The target was the DNA replication complex GINS protein PSF3-like from Thoracicalcarea, possibly a single domain of it.

Target sequence: MDLLNRSYTPDCFSLDDILASNANVTCKFLEDTPHLGFLDSSGQHENIPAEAKLELPLWLAHQLNVTTYKQIVSVRLPKLYRQTHRMMLDAGAEVVNLHSWGPHFYETGRHLVRLRHGEGPAMATSLVETLRSRLRPIMDASMNLTADDTSTMAASLDELERGLFSAGQLSMRRHERWIRRETEQIATDQNVLTYRKRKAAHMEE

Starting binder: GDDRRRRRRRRSDLDEILLEELLDVLRDNFRPPIRDPKDDDDDDGNSPRYRKYKDMFEDFAEVLIKFLGDDDAEAIRELLEAL

Predicted starting complex, target first:
Amino acid sequence: MDLLNRSYTPDCFSLDDILASNANVTCKFLEDTPHLGFLDSSGQHENIPAEAKLELPLWLAHQLNVTTYKQIVSVRLPKLYRQTHRMMLDAGAEVVNLHSWGPHFYETGRHLVRLRHGEGPAMATSLVETLRSRLRPIMDASMNLTADDTSTMAASLDELERGLFSAGQLSMRRHERWIRRETEQIATDQNVLTYRKRKAAHMEE
Amino acid sequence: GDDRRRRRRRRSDLDEILLEELLDVLRDNFRPPIRDPKDDDDDDGNSPRYRKYKDMFEDFAEVLIKFLGDDDAEAIRELLEAL
Repeated sequence: MDLLNRSYTPDCFSLDDILASNANVTCKFLEDTPHLGFLDSSGQHENIPAEAKLELPLWLAHQLNVTTYKQIVSVRLPKLYRQTHRMMLDAGAEVVNLHSWGPHFYETGRHLVRLRHGEGPAMATSLVETLRSRLRPIMDASMNLTADDTSTMAASLDELERGLFSAGQLSMRRHERWIRRETEQIATDQNVLTYRKRKAAHMEE
Repeated sequence: GDDRRRRRRRRSDLDEILLEELLDVLRDNFRPPIRDPKDDDDDDGNSPRYRKYKDMFEDFAEVLIKFLGDDDAEAIRELLEAL
């Protein structure tokens, strides 16, 4: 009874990390790993031999690498997160169609960073810099619906970015309604009339 | 990525670094207007421009909280309120 019931590290990214993605990733076991044979569908072997490759969900790959004192599995990075694609993002993230690449680009990348892959720091940097260079156009378009066609802008966004874009649009609509409600109260609210008189007097120059 | 000067934190969990960097990206893009045309009463809490930026910052932060998961969400809210 020595499987995953050894001491856990105090990482809060345990089993609840995979809900956003059905992604299985290819994991190569780096050493003979005792007592994990139940992960093999045959269930006949008590151990998993070194160099065995299993398709595991991202949350399980994370659990295996977090709960042990050393990396047990090596995760094969999906193509979008390898150095070639990171170099394309570094050259001009604003022009990339992330929706075409993968609509859950940031979310999957975040889970991959949690796996402690050797390229994890480079992936984390690439994700942040990609969002940094793309965020201002997204924010501006969400506040100004006349820049390009808004459906064209949204068509290139991954789902996190679409969430940000929608939040900006809704925030602007709520702000406009709030301003209109304030304006409608002008006719019935003495405090607003006093405020306007004070503003008008202050603006005389 | 250049790691030669990046000695931010020594965490076994790169997710914390990603979280802090994404929050910095958000703060950089939602600063309140620096210049009111004039300071009418020092009461910026009622300025329509300030309210617009504050509301949008909170809405964007909510999207990032969902992206970062439940455990991180409470820590993020506490951090955002400290701003």

All structures here were modeled, and every effect on binding is a prediction drawn from them, not a measurement.

The first mutant was Leu19Ile, in the binder's second helix, where leucine had no lasting target contact. Checked in silico, it looked like an upgrade, and it became the parent, the design to beat. Ile19 only grazed target Arg110, but the binder shifted, bringing its Leu18 against target Val113 and its Val25 against target Leu131. Binder Glu21 lost a salt bridge to target Arg132, and binder Phe67 a backbone hydrogen bond to Arg110. The gain probably came from better hydrophobic seating of the helix.

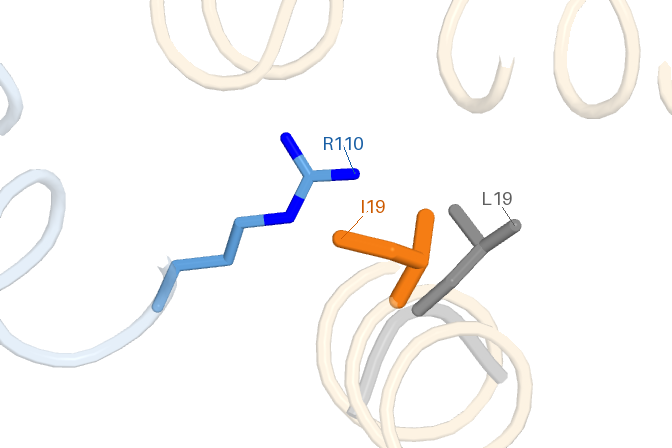
Leu19Ile beside target Arg110, with the old side chain gray, the new one orange and target residues blue. In every panel, a dashed line is a polar contact in that particular model; only those that persist from model to model count as bonds in the text.

Pro48Ala replaced a third-helix proline that rested on target Trp178. When modeled, it appeared to leave binding unaffected, and it was not kept. Alanine merely brushed target His175 and Ile179, while binder Phe60 picked up target Met139. The proline's contact seemed dispensable.

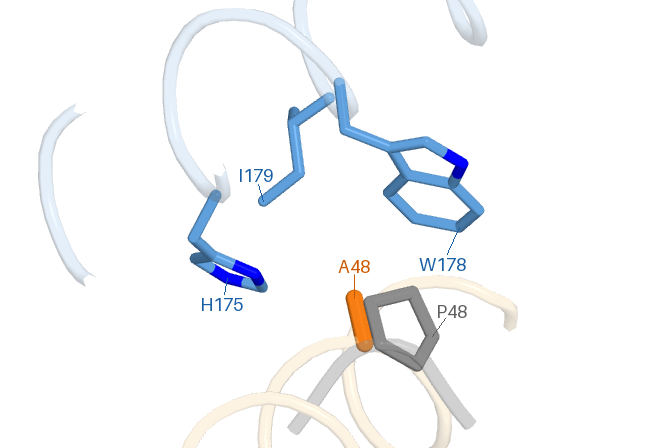
Pro48Ala with target His175, Trp178 and Ile179.

Arg10Trp/Asn29Phe/Pro48Ile changed all of the first three helices. Arg10 had no stable partner, Asn29 touched target Leu135 and hydrogen-bonded to target Arg136, and Pro48 lay on Trp178. With these substitutions in place, predicted binding fell sharply, and the parent stayed. No reliable complex emerged. Phenylalanine may have been too bulky for the asparagine's partly polar site, but no substitution could be singled out.

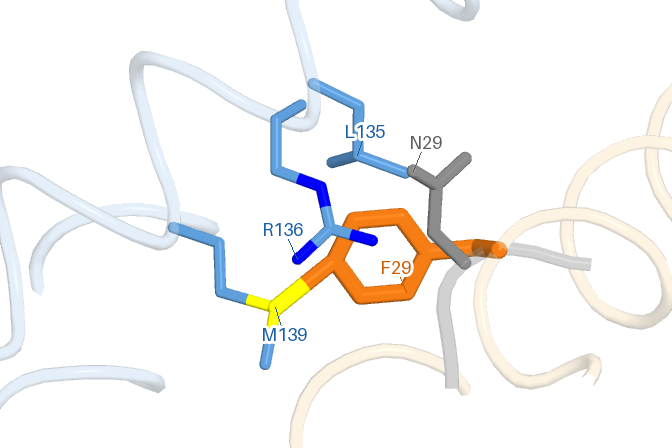
Asn29Phe with target Leu135, Arg136 and Met139.

Leu22Ile/Phe67Asn altered a second-helix leucine lying against target Val128 and Leu131 and a third-helix phenylalanine touching target Glu107, Glu159 and Leu160. The predictions suggested that the pair rendered the binder far less potent, and it was dropped. The binder could not be placed with confidence. Isoleucine's branching may have fitted poorly, or asparagine may have been too short to cover Leu160.

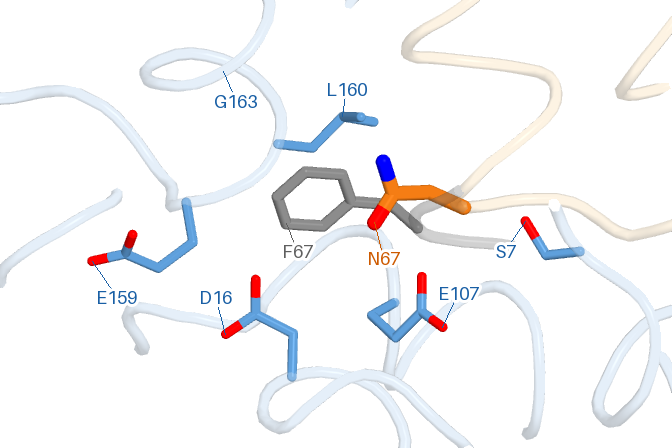
Phe67Asn with target Glu107, Glu159, Leu160 and Gly163.

Arg11Gln/Leu68Thr replaced a loop arginine that leaned on target Arg116 and a third-helix leucine whose backbone hydrogen-bonded to target Arg110. This sequence was predicted to bind much more loosely and was discarded. Its position on the target was uncertain, so contacts offered no explanation. Threonine, a poorer helix former, might have disturbed the end of the helix.

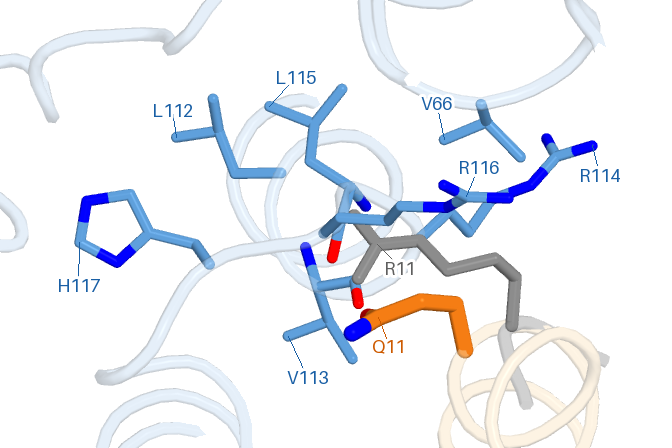
Arg11Gln with target Arg114, Arg116 and their neighbors.

In Asp15Asn/Leu64Met/Leu68Val, the original second-helix aspartate touched target Arg114 and formed a salt bridge with Arg110. In the third helix, Leu64 met target Leu160 and Leu68 made its backbone bond to Arg110. The computed result looked like a downgrade, so the parent stood. The binder moved: Asn15 kept only Arg114, Met64 still reached Leu160, and Val68 just skimmed Arg110. Valine, like threonine, branches next to the backbone, hinting that position 68 disliked this shape, though neither was tested alone.

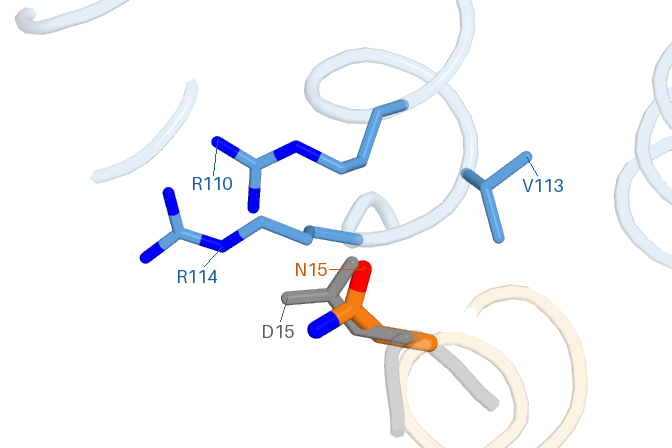
Asp15Asn with target Arg110, Val113 and Arg114.

Lys38Asn/Val63Ala/Asp70Glu involved a loop lysine with no steady contact, a third-helix valine set against target Gly163 and Leu164, and a fourth-helix aspartate paired with target Arg114. In the model it appeared to impair binding, and it was rejected. Asn38 and Glu70 found no lasting partners, and Ala63 retained only Leu164. As the binder shifted, its Met56 left target Ser171 and its Phe60 traded target Ala167 for Met139. Alanine may have underfilled the hollow over Gly163, unseating the helix.

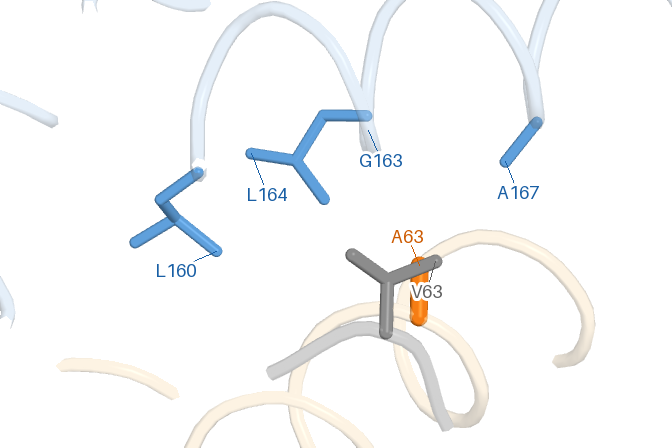
Val63Ala with target Leu160, Gly163, Leu164 and Ala167.

Arg51Val/Met56Tyr/Asp70Tyr removed a third-helix arginine lying on target Trp178, a methionine in the same helix nestled among target Met143, Gly168 and Ser171, and the aspartate paired with Arg114. With these in place, expected binding dropped steeply, and the mutant was set aside. The model gave no trustworthy arrangement. A rigid tyrosine ring might not have fitted where flexible methionine did, although the other substitutions could have contributed.

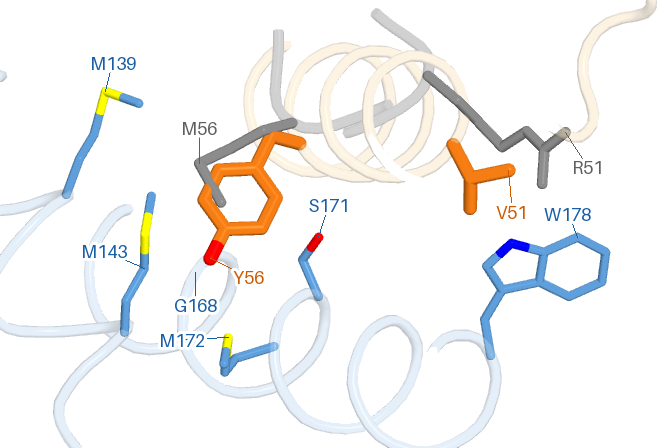
Met56Tyr and Arg51Val with target Met143, Gly168, Ser171 and Trp178.

Lys52Leu/Phe67Arg changed the third helix, where Lys52 touched target His175 and Phe67 touched target Glu107, Glu159 and Leu160. The pair was predicted to make the binder more potent, and this mutant became the parent. Leu52 kept His175 and added target Met172, while Arg67 held only Leu160. Binder Leu68 gained Glu107, and binder Asn29 lost a hydrogen bond to target Arg136. Leucine plausibly suited the nonpolar methionine, and arginine, unlike asparagine, offered a long stem for Leu160 and a positive charge near the glutamates. The credit could not be divided.

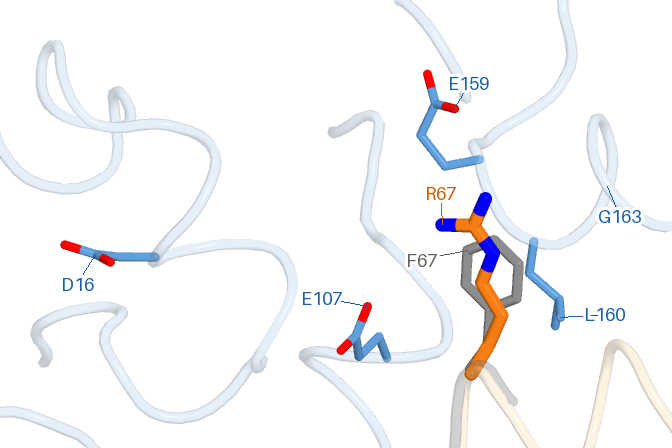
Phe67Arg with target Glu107, Glu159 and Leu160.

Next came Asp15Glu/Leu26Tyr/Asp59Lys. Asp15 paired with target Arg110 and touched Arg114, second-helix Leu26 lay on target Leu135, and third-helix Asp59 made a hydrogen bond to target Ser171 and a salt bridge to Arg174. The sequence bound far more loosely in the prediction and was not retained. Glu15 bridged both Arg110 and Arg114, but Tyr26 hardly reached Leu135, and Lys59 rested on target Ala167 with its charge near Arg174. The binder shifted, gaining some contacts but losing those of its Val25 with target Leu131 and its Asp28 with Arg132. Charge repulsion at 59 and poorer packing at 26 were the likely liabilities.

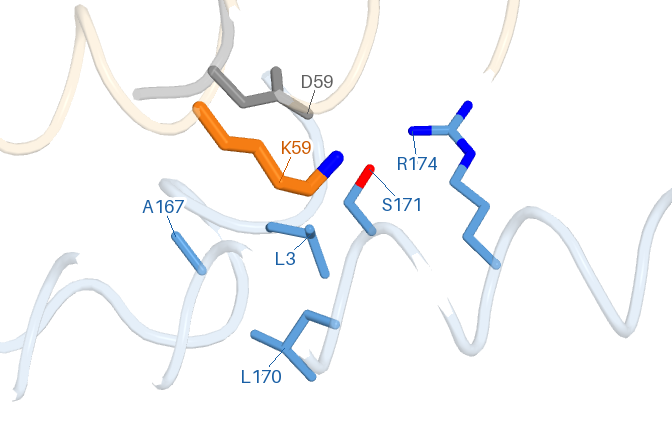
Asp59Lys with target Ala167, Ser171 and Arg174.

Asp15Pro changed only the aspartate that paired with target Arg110 and touched Arg114. Checked in silico, it looked like a wash, and the parent remained. Proline lost the salt bridge but stayed against Arg114, while binder Arg67 gained target Glu107 and binder Leu68 gained Arg110. Proline is often tolerated at the start of a helix. The charge seemed optional, so its loss probably did not explain the earlier mutant containing Asp15Asn.

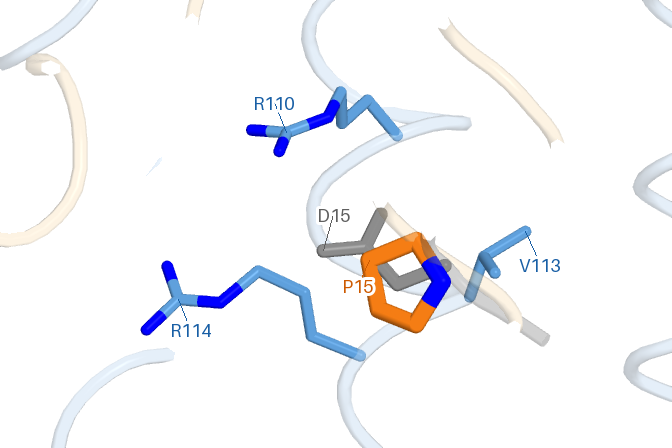
Asp15Pro with target Arg110, Val113 and Arg114.

Pro48Ala was tried again on the current parent, whose proline touched target Trp178 and Ile179. Modeled binding again appeared unaffected, and proline was retained. Alanine made only glancing contact with target His175 and Trp178, supporting the view that this edge of the interface contributed little.

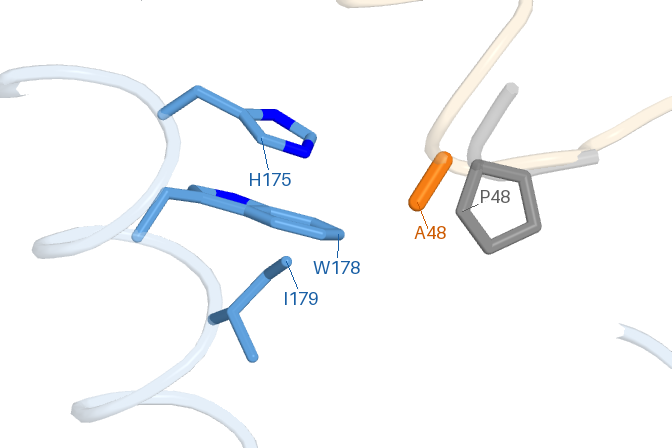
Pro48Ala with target His175, Trp178 and Ile179.

In Leu18Met/Pro33Ile/Gly69Asp, the original Leu18 sat among target Arg110, Val113, Ala124 and Leu127. Pro33, also in the second helix, had no steady partner, and loop residue Gly69 grazed Arg110. With these substitutions in place, predicted binding rose, and the mutant became the parent. Met18 kept the leucine's partners except Val113, Ile33 reached target Met139, and Asp69 still only grazed Arg110. Binder Met56 also gained Met139, Asp15 gained Val113, and Asp13 formed a salt bridge with target Arg116, while Asp70 lost its own with Arg114. Fuller burial of Met139 was a plausible reason, though no substitution was isolated.

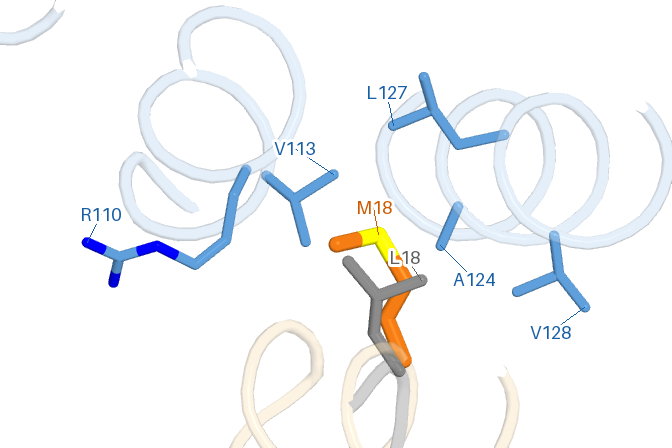
Leu18Met with target Arg110, Val113, Ala124 and Leu127.

Arg6Glu/Leu83Val changed a first-helix residue and the binder's last residue, neither in regular contact with the target. The prediction left the binder about equally potent, and the pair was not adopted. The binder's position shifted, but neither new side chain engaged the target, which probably explained the indifference.

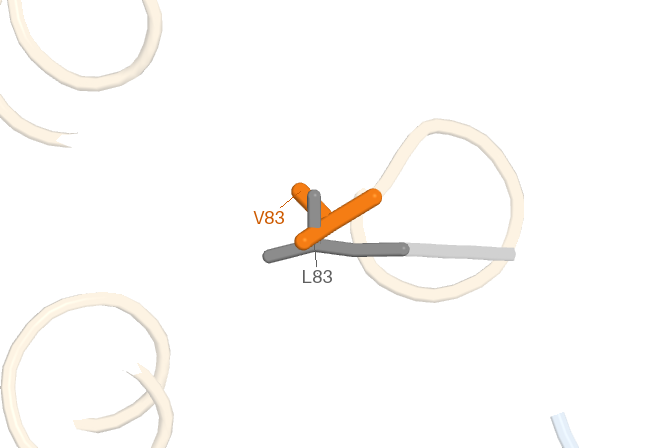
Leu83Val, with no target residue close enough to draw.

Asp13Thr removed a loop aspartate that formed a salt bridge with target Arg116. This sequence was predicted to bind with essentially unchanged tightness, and the parent was kept. Threonine made no lasting contact, suggesting that this peripheral ion pair was worth little.

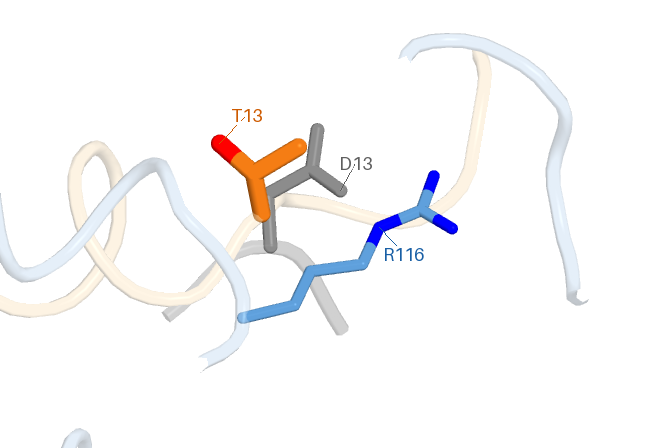
Asp13Thr with target Arg116.

The best design carried Leu18Met/Leu19Ile/Pro33Ile/Lys52Leu/Phe67Arg/Gly69Asp. It was predicted to bind far better than the starting binder, with a confidently modeled interface.

Final binder: GDDRRRRRRRRSDLDEIMIEELLDVLRDNFRPIIRDPKDDDDDDGNSPRYRLYKDMFEDFAEVLIKRLDDDDAEAIRELLEAL

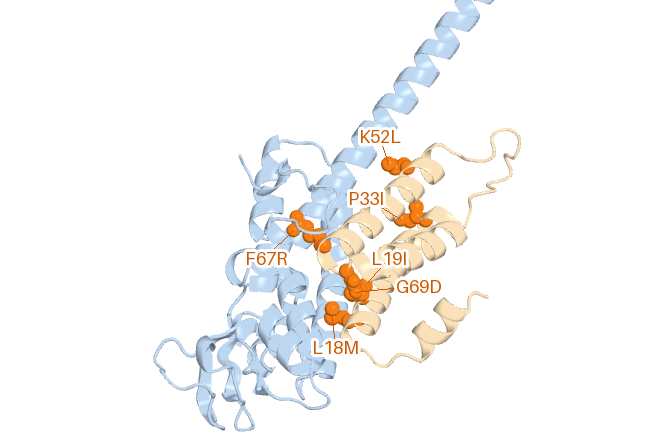
The final complex, with the target pale blue, the binder pale orange and side chains that differ from the start as orange spheres.

The predictions favored hydrophobic side chains along the binder's second and third helices. In the second, Leu14, Met18, Leu22, Val25 and Leu26 covered the target strip from Val113 through Ala124, Val128 and Leu131 to Leu135. Binder Phe30 and Ile33 gathered around target Met139, and isoleucine at 19 was the only substitution predicted to help on its own. In the third helix, the models favored leucine at 52 against target Met172, flexible methionine at 56 between Met143 and Gly168, and valine at 63 over Gly163. Binder Phe60, never varied, spanned target Leu135, Leu164 and Ala167.

Among charged residues, the predictions favored an acid at binder position 59, facing target Ser171 and Arg174, and a long arginine at 67, which in the final model covered target Leu160 and paired with Glu107. The salt bridges from binder positions 13, 15 and 70 and the proline contact at 48 appeared expendable. The changes to avoid, all inferred from combined substitutions, were aromatic rings at 26, 29 and 56, a positive charge at 59, short side chains at 63 and 67, and branching next to the backbone at 22 and 68.